# Shaping a minibinder against a serine protease inhibitor

Our target was a serine protease inhibitor from Crepidotus variabilis: MAPLPDGRYIIQSVSAKKFIGRSPREDLSLNPKRVMLLPEGIRAPFFEVKSSGSGYKILAGGNPTAEFDRSLWAILLDRPPAEEWKIQAIPQSGPNRYIITKPNGFEGWVLPLDDPETQIAVRPLIIGPSEPPFYPPNQLWEIRPYN

We began with this 68-residue minibinder: NPYKTWEEAFKAMPPEDANDYVKFFLKKLSLKEAKELFEVVKRVTKEYPEKYKKYVDLKEAEEVLKEK

The two are predicted to dock like this:
Amino acid sequence: MAPLPDGRYIIQSVSAKKFIGRSPREDLSLNPKRVMLLPEGIRAPFFEVKSSGSGYKILAGGNPTAEFDRSLWAILLDRPPAEEWKIQAIPQSGPNRYIITKPNGFEGWVLPLDDPETQIAVRPLIIGPSEPPFYPPNQLWEIRPYN
Amino acid sequence: NPYKTWEEAFKAMPPEDANDYVKFFLKKLSLKEAKELFEVVKRVTKEYPEKYKKYVDLKEAEEVLKEK
């Protein structure tokens, strides 16, 4: 089906019903920055989603995202290289429901705990052998245009 | 789909998350398939009790299954 058009989006964990993004209280270093579950009451930051190759670059706070050490980071110094994420609609789970994976379609964005400031993990997605497959809500993302 | 059986899918779950994943799948599946998953969970947790006993609540899973 139709991919996401390039643009600005807010991303919400389906399981926690909270937005994700970079911390509003980051240090000033150029070290990678965590992409994490945000507490309630924070205005949703936007991600820039931009077609790149056969997938997408996803930028948090203006910096591209990548997996490092099984976690999701915003990369300030081009190390590690930015990921070209695959964004797939999962219509059986409802409208605006997506999984976000590495190009292999297997490892993807997972919320491991619903505690505030939990960093988003990049792990093999857990699905059963059913058809159609069902995705646990901590692996599902609501992606909506930023207004 | 990387998993061909419920045993493969269950064993892929991190043990500390398995209870929540199992409850989710039991609720979504048909009764027939949910019974299959429950029997897998029961068998595997008995085979590897050190890995699963702290995390997986078979009584709670059975209650979810009975509500179907």

The site centred on a largely hydrophobic target loop, Leu125 to Gln139, with Phe106, Pro112 and Arg123 nearby. Every residue numbered above 100 belongs to the target, and every mutation was in the binder. Each mutant was compared with the parent sequence, meaning the best design so far. All structures and binding effects here were computed, not measured.

## M13P

Let's begin with binder Met13, a loop residue that rested on target Ile126. The binder bearing M13P was predicted to underperform the parent sequence badly. No reliable complex emerged, perhaps because proline restricted the backbone and lacked methionine's reach.

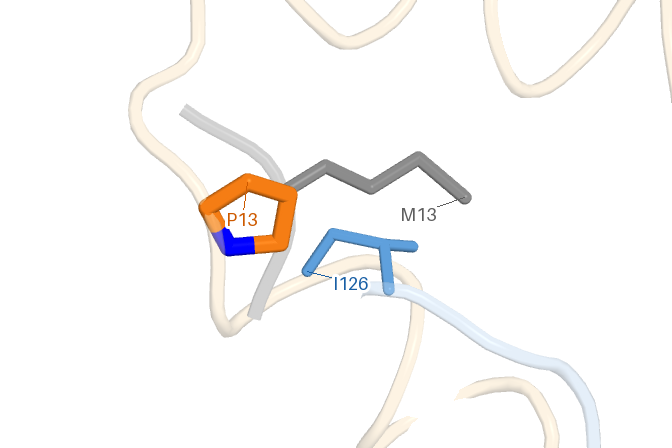
M13P overlaid on the parent's pose beside Ile126, with the old side chain gray, the new one orange and target residues blue. Dashes in these pictures mark polar contacts in a single prediction; the description keeps to bonds found in a majority of the models.

## P2L/K4Q

Binder Pro2 lay against target Phe106 and Ile127, while Lys4 grazed Pro129. Basically, this pair pushed predicted binding sharply downward. The binder's placement became uncertain. Proline's rigidity may have mattered, but neither mutation was tested alone.

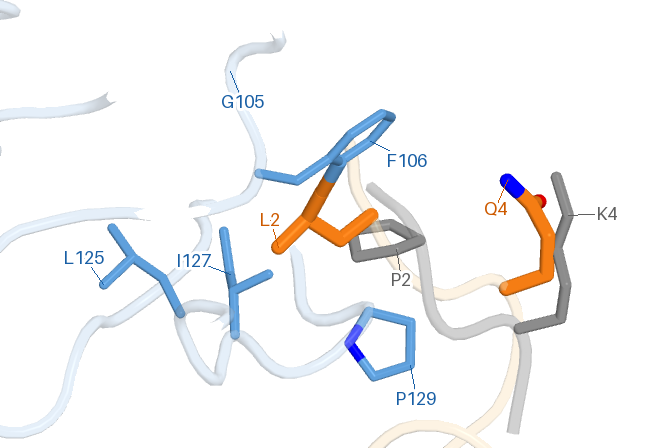
P2L/K4Q near target Phe106, Ile127 and Pro129.

## Y3Q/Y21R/L29A

Binder Tyr21 packed against target Ile126, Pro136 and Asn138 and hydrogen-bonded to Asn138 and Gln139. Tyr3 touched Ile127, and Leu29 brushed Ser130. This mutant probably bound far less strongly, by prediction. It found no convincing fit, plausibly because two aromatic rings gave way to polar side chains.

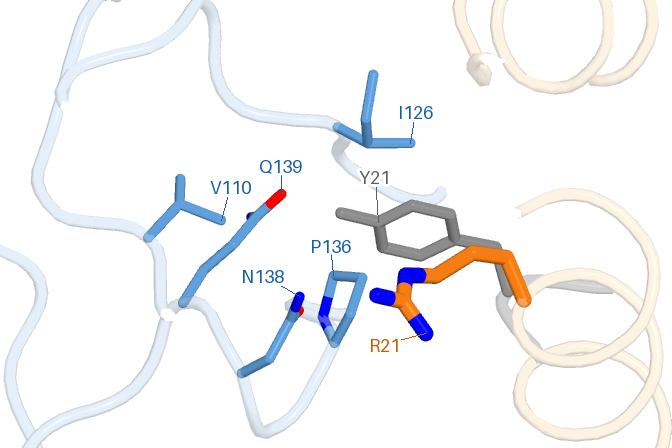
Y21R near target Ile126, Pro136, Asn138 and Gln139.

## W6F/F25N

Binder Trp6 covered target Gly128 and Pro129, while Phe25 nestled among Ile126, Ile127, Phe134 and Pro136. The binder bearing both mutations fell far below the parent sequence in the predictions. Its position was unresolved. Asparagine seemed ill suited to that greasy patch, though the smaller ring at 6 could have contributed.

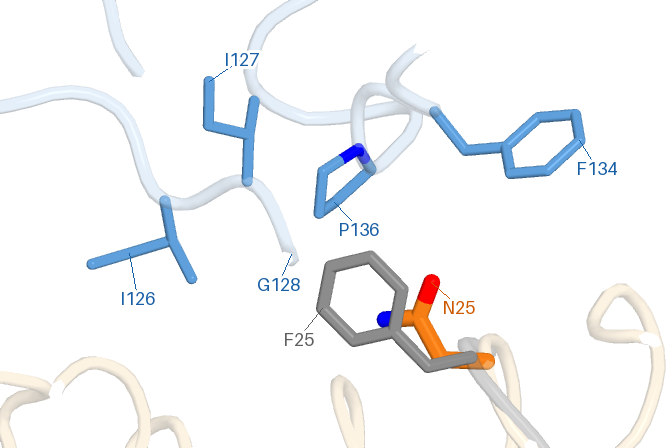
F25N overlaid on the parent's pose, among target Ile126, Ile127, Phe134 and Pro136.

## N1H/F24V/L29M

Binder Asn1 touched target Ile127 and hydrogen-bonded to the Gly128 backbone. Phe24 spanned Phe134 through Pro137, and Leu29 skimmed Ser130. Together, the mutations drove computed binding steeply down. No dependable arrangement appeared, and one suspect was valine's inability to cover what the ring had.

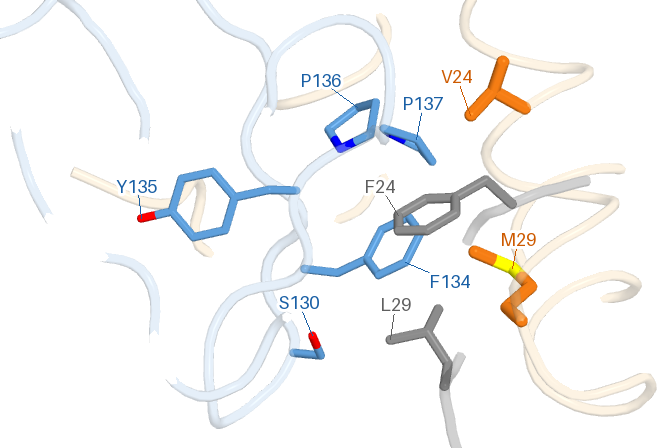
F24V/L29M near target Ser130 and Phe134 through Pro137.

## Y21W/L29I

Here we returned to binder Tyr21, with its packing and its bonds to target Asn138 and Gln139, and to Leu29, marginally beside Ser130. The mutant was expected to bind much less strongly. It could not be placed reliably. Tryptophan's bulk and missing hydroxyl offered an explanation, although L29I came along too.

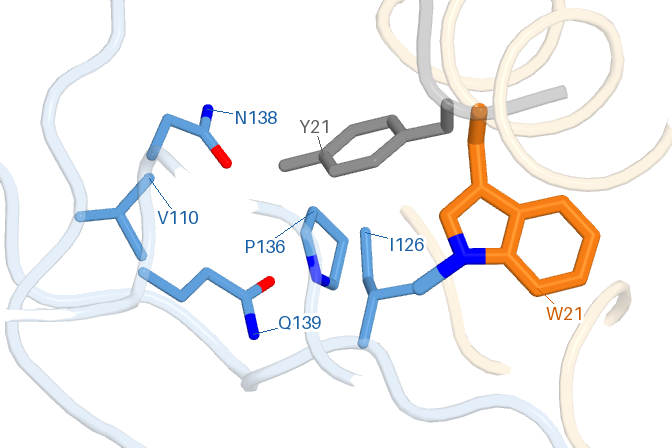
Y21W near target Val110, Ile126, Asn138 and Gln139.

## N1D/Y3W/Y21P

Binder Asn1 and Tyr3 both leaned on target Ile127, while Tyr21 reached from Ile126 to Gln139. The binder bearing these mutations greatly underperformed the parent sequence in the modelling. No clear binding mode remained. Among other possibilities, proline may have disrupted the second helix while removing tyrosine's contacts.

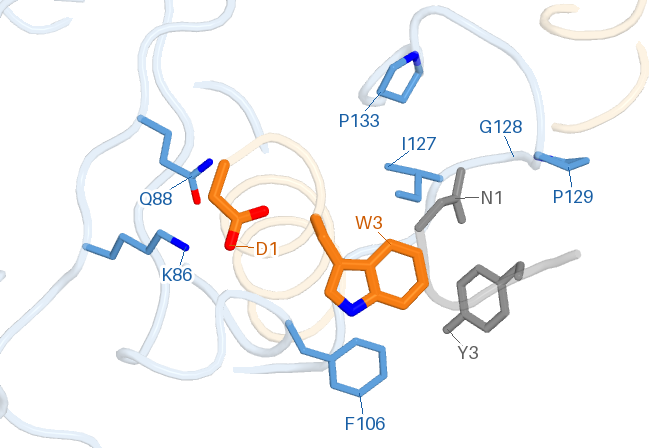
N1D/Y3W overlaid on the parent's pose, near target Phe106, Ile127, Gly128 and Pro129.

## M13F/A61L

Binder Met13, remember, touched target Ile126; Ala61, in the fourth helix, had no consistent target contact. This pair moved predicted binding upward, and the mutant became the parent sequence.

Phe13 still met Ile126, and Leu61 stayed off the interface. The ring may have packed better, or leucine may have steadied the fold. The contacts did not explain the gain: binder Pro2 lost Ile127, Asp17 lost its salt bridge to Arg123, and Tyr21 lost its bond to Gln139.

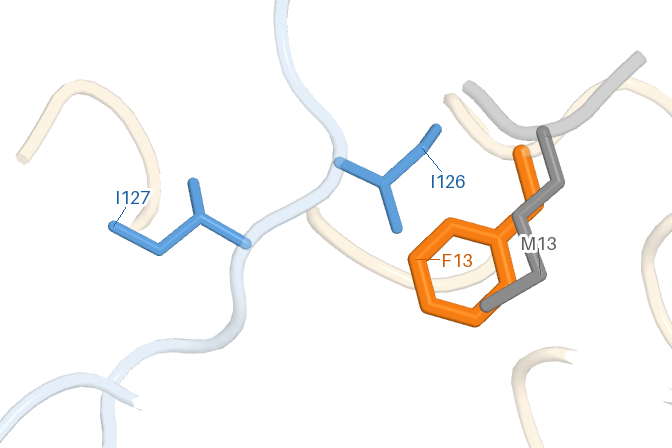
M13F beside target Ile126 and Ile127.

## N1Y/F25Y/E33M

Binder Asn1 held the target's Gly128 backbone, Phe25 sat in the patch around Ile126 and Phe134, and Glu33 scarcely reached Ser130. By prediction, this mutant probably bound far more weakly. Its docking was uncertain. Burying a hydroxyl at 25 could have been costly, as could losing Asn1's hydrogen bond.

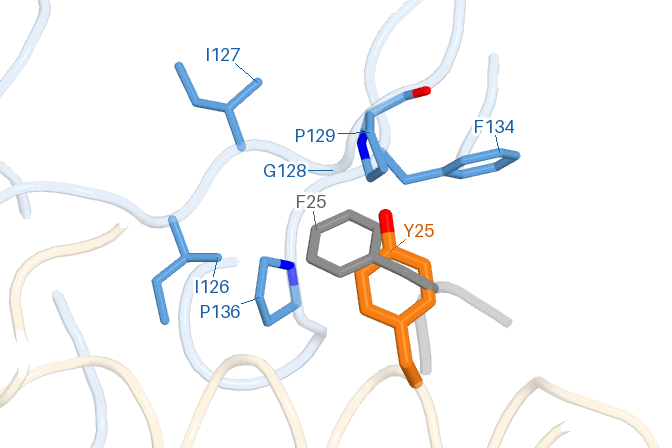
F25Y among target Ile126, Ile127, Phe134 and Pro136.

## D17E

By now, binder Asp17 in the second helix had no steady partner on the target. The binder bearing D17E was predicted to outperform the parent sequence, and replaced it.

Glu17 formed a salt bridge with target Arg123, presumably because an extra methylene brought the charge within reach. Binder Tyr21 and Glu33 gained hydrogen bonds to Arg123 and Ser130, respectively, while Asn1 stopped packing against Ile127.

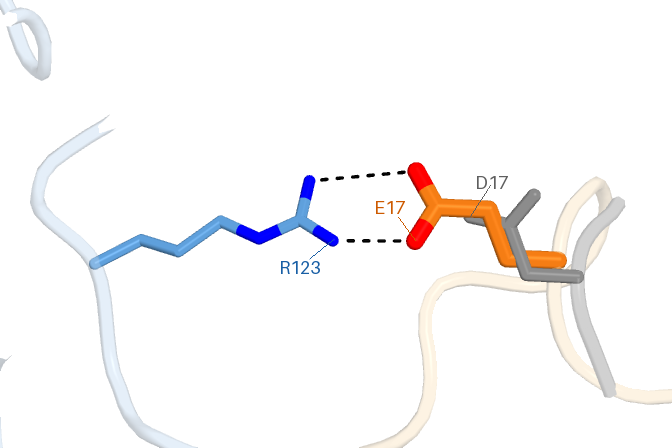
D17E beside target Arg123.

## Y3M/F24R

Binder Tyr3 rested on target Ile127, and Phe24 lay along Phe134 through Pro137. Basically, these mutations sent modelled binding a long way down. The binder sat differently, with Met3 making no lasting contact and Arg24 keeping only Phe134. That suggested one or both rings had helped orient it.

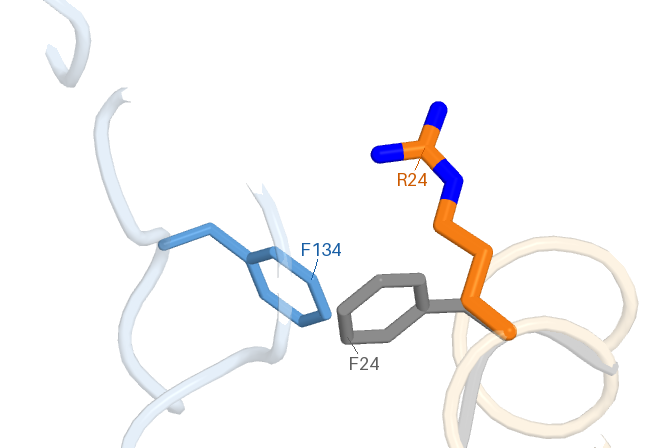
F24R beside target Phe134, with the old binder overlaid on the new pose.

## A9V

Binder Ala9, in the first helix, lightly touched target Ile127, Gly128 and Pro129. The A9V mutant was expected to bind much less strongly. No trustworthy complex resulted. In this parent sequence, with bulky Phe13 nearby, there may have been too little room for valine.

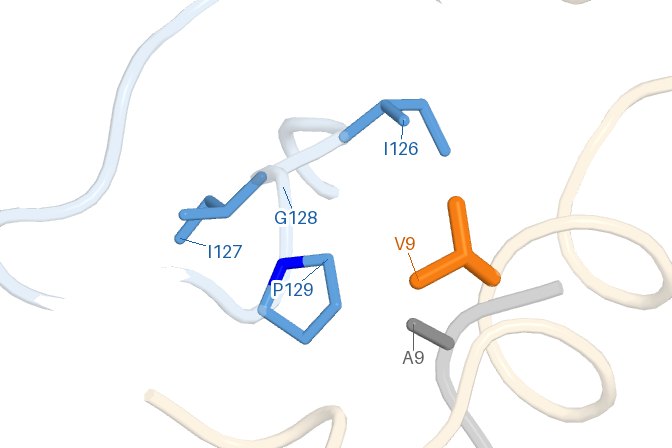
A9V near target Ile126 through Pro129.

## A9L

Next, leucine replaced that same alanine at the edge of target Ile127 through Pro129. The binder bearing A9L trailed far behind the parent sequence in the predictions.

Leu9 only grazed Ile126, and the binder shifted, suggesting crowding. Binder Asn1, Glu17 and Phe25 picked up Pro129, Pro112 and Gly128, respectively, but Asn1 lost its backbone bond, Pro2 left Phe106, and Tyr3 left Ile127.

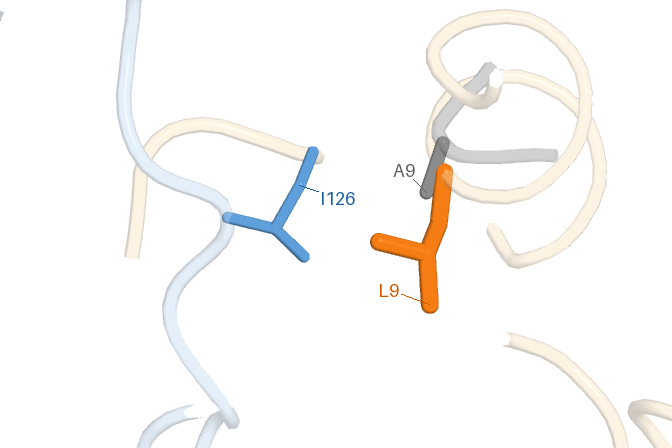
A9L beside target Ile126, with the old binder overlaid on the new pose.

## E17N

Binder Glu17 carried the salt bridge to target Arg123. E17N pushed computed binding sharply downward. Asn17 merely brushed Pro112 and Arg123. Binder Asn1 regained Ile127, but the Tyr21–Arg123 and Glu33–Ser130 hydrogen bonds disappeared. Alongside D17E, this suggested that both charge and reach mattered.

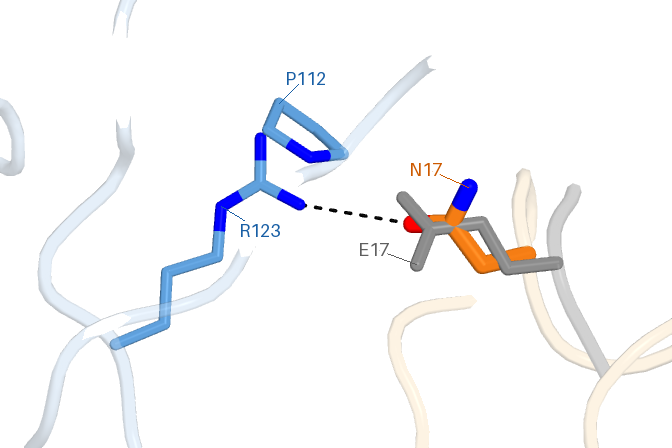
E17N near target Pro112 and Arg123.

## A9V/F13M/L29A

Binder Ala9 skimmed target Ile127 through Pro129, Phe13 pressed on Ile126, and Leu29 hardly met Ser130. This mutant probably bound more strongly, by prediction, and became the parent sequence.

Val9 now packed against Pro129, Met13 kept Ile126, and Ala29 grazed Phe134. Binder Asn1 regained Ile127 and bonded to the Ser130 backbone, Tyr3 bonded to the Leu125 backbone, and Glu33 lost its Ser130 bond. Recall that A9V alone fared poorly. Flexible methionine, the smaller residue at 29, or both may have let valine settle in.

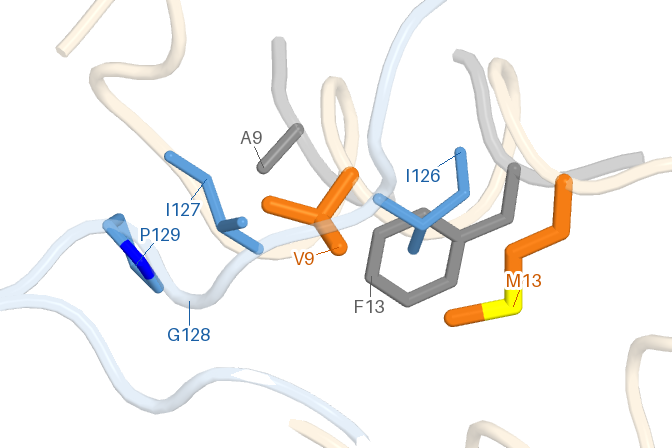
A9V/F13M near target Ile126 through Pro129.

## A12V/E17K/F24K

Binder Ala12 just reached target Ile126, Glu17 touched Pro112 and paired with Arg123, and Phe24 covered Phe134 through Pro137. These mutations drove predicted binding far down. No credible placement emerged. Lys17 likely repelled Arg123, and Lys24 lacked the ring's broad face, though the three effects could not be separated.

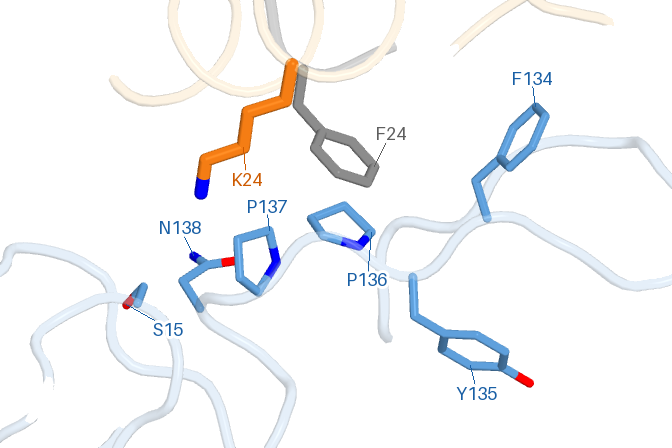
F24K overlaid on the parent's pose, near target Phe134 through Asn138.

## A9V/D17E/L29A/A61L

So the best design came from the A9V/F13M/L29A mutant, which inherited D17E and A61L and restored the original Met13. Its interface was modelled with confidence, and it was predicted to bind far better than the start.

Here is its sequence: NPYKTWEEVFKAMPPEEANDYVKFFLKKASLKEAKELFEVVKRVTKEYPEKYKKYVDLKELEEVLKEK

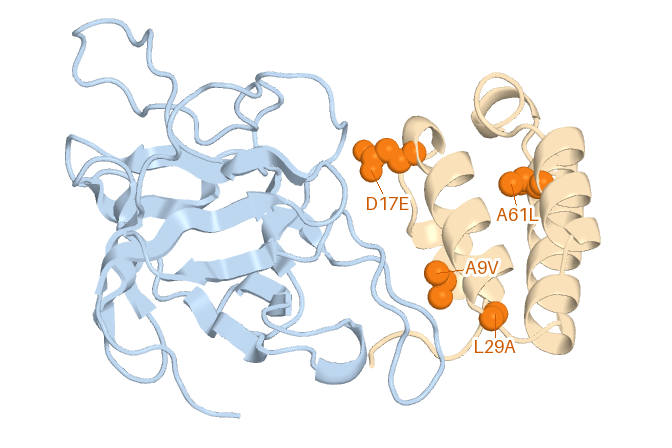
The final complex, with the target pale blue, the binder pale orange and side chains differing from the start as orange spheres.

What did this target want? The predictions favored an aromatic face on the binder's second helix: Phe24 along target Phe134 through Pro137, Phe25 in the patch around Ile126, and Tyr21 combining packing with hydrogen bonds to Arg123, Asn138 and Gln139. Lys28 also leaned on Phe134, and position 17 did best with a long acidic side chain facing Arg123.

They also favored keeping binder Asn1 and Tyr3 for hydrogen bonds to the target backbone, with Pro2 on Phe106, Trp6 and Val9 on Pro129, and hydrophobic Met13 on Ile126. Valine at 9 was favored only alongside Met13 and Ala29.

They argued against proline at 13, leucine at 9 beside Phe13, and a short, neutral or positive residue at 17. And although those rings were only ever mutated in combinations, the predictions consistently favored leaving the binder's Tyr21, Phe24 and Phe25 intact.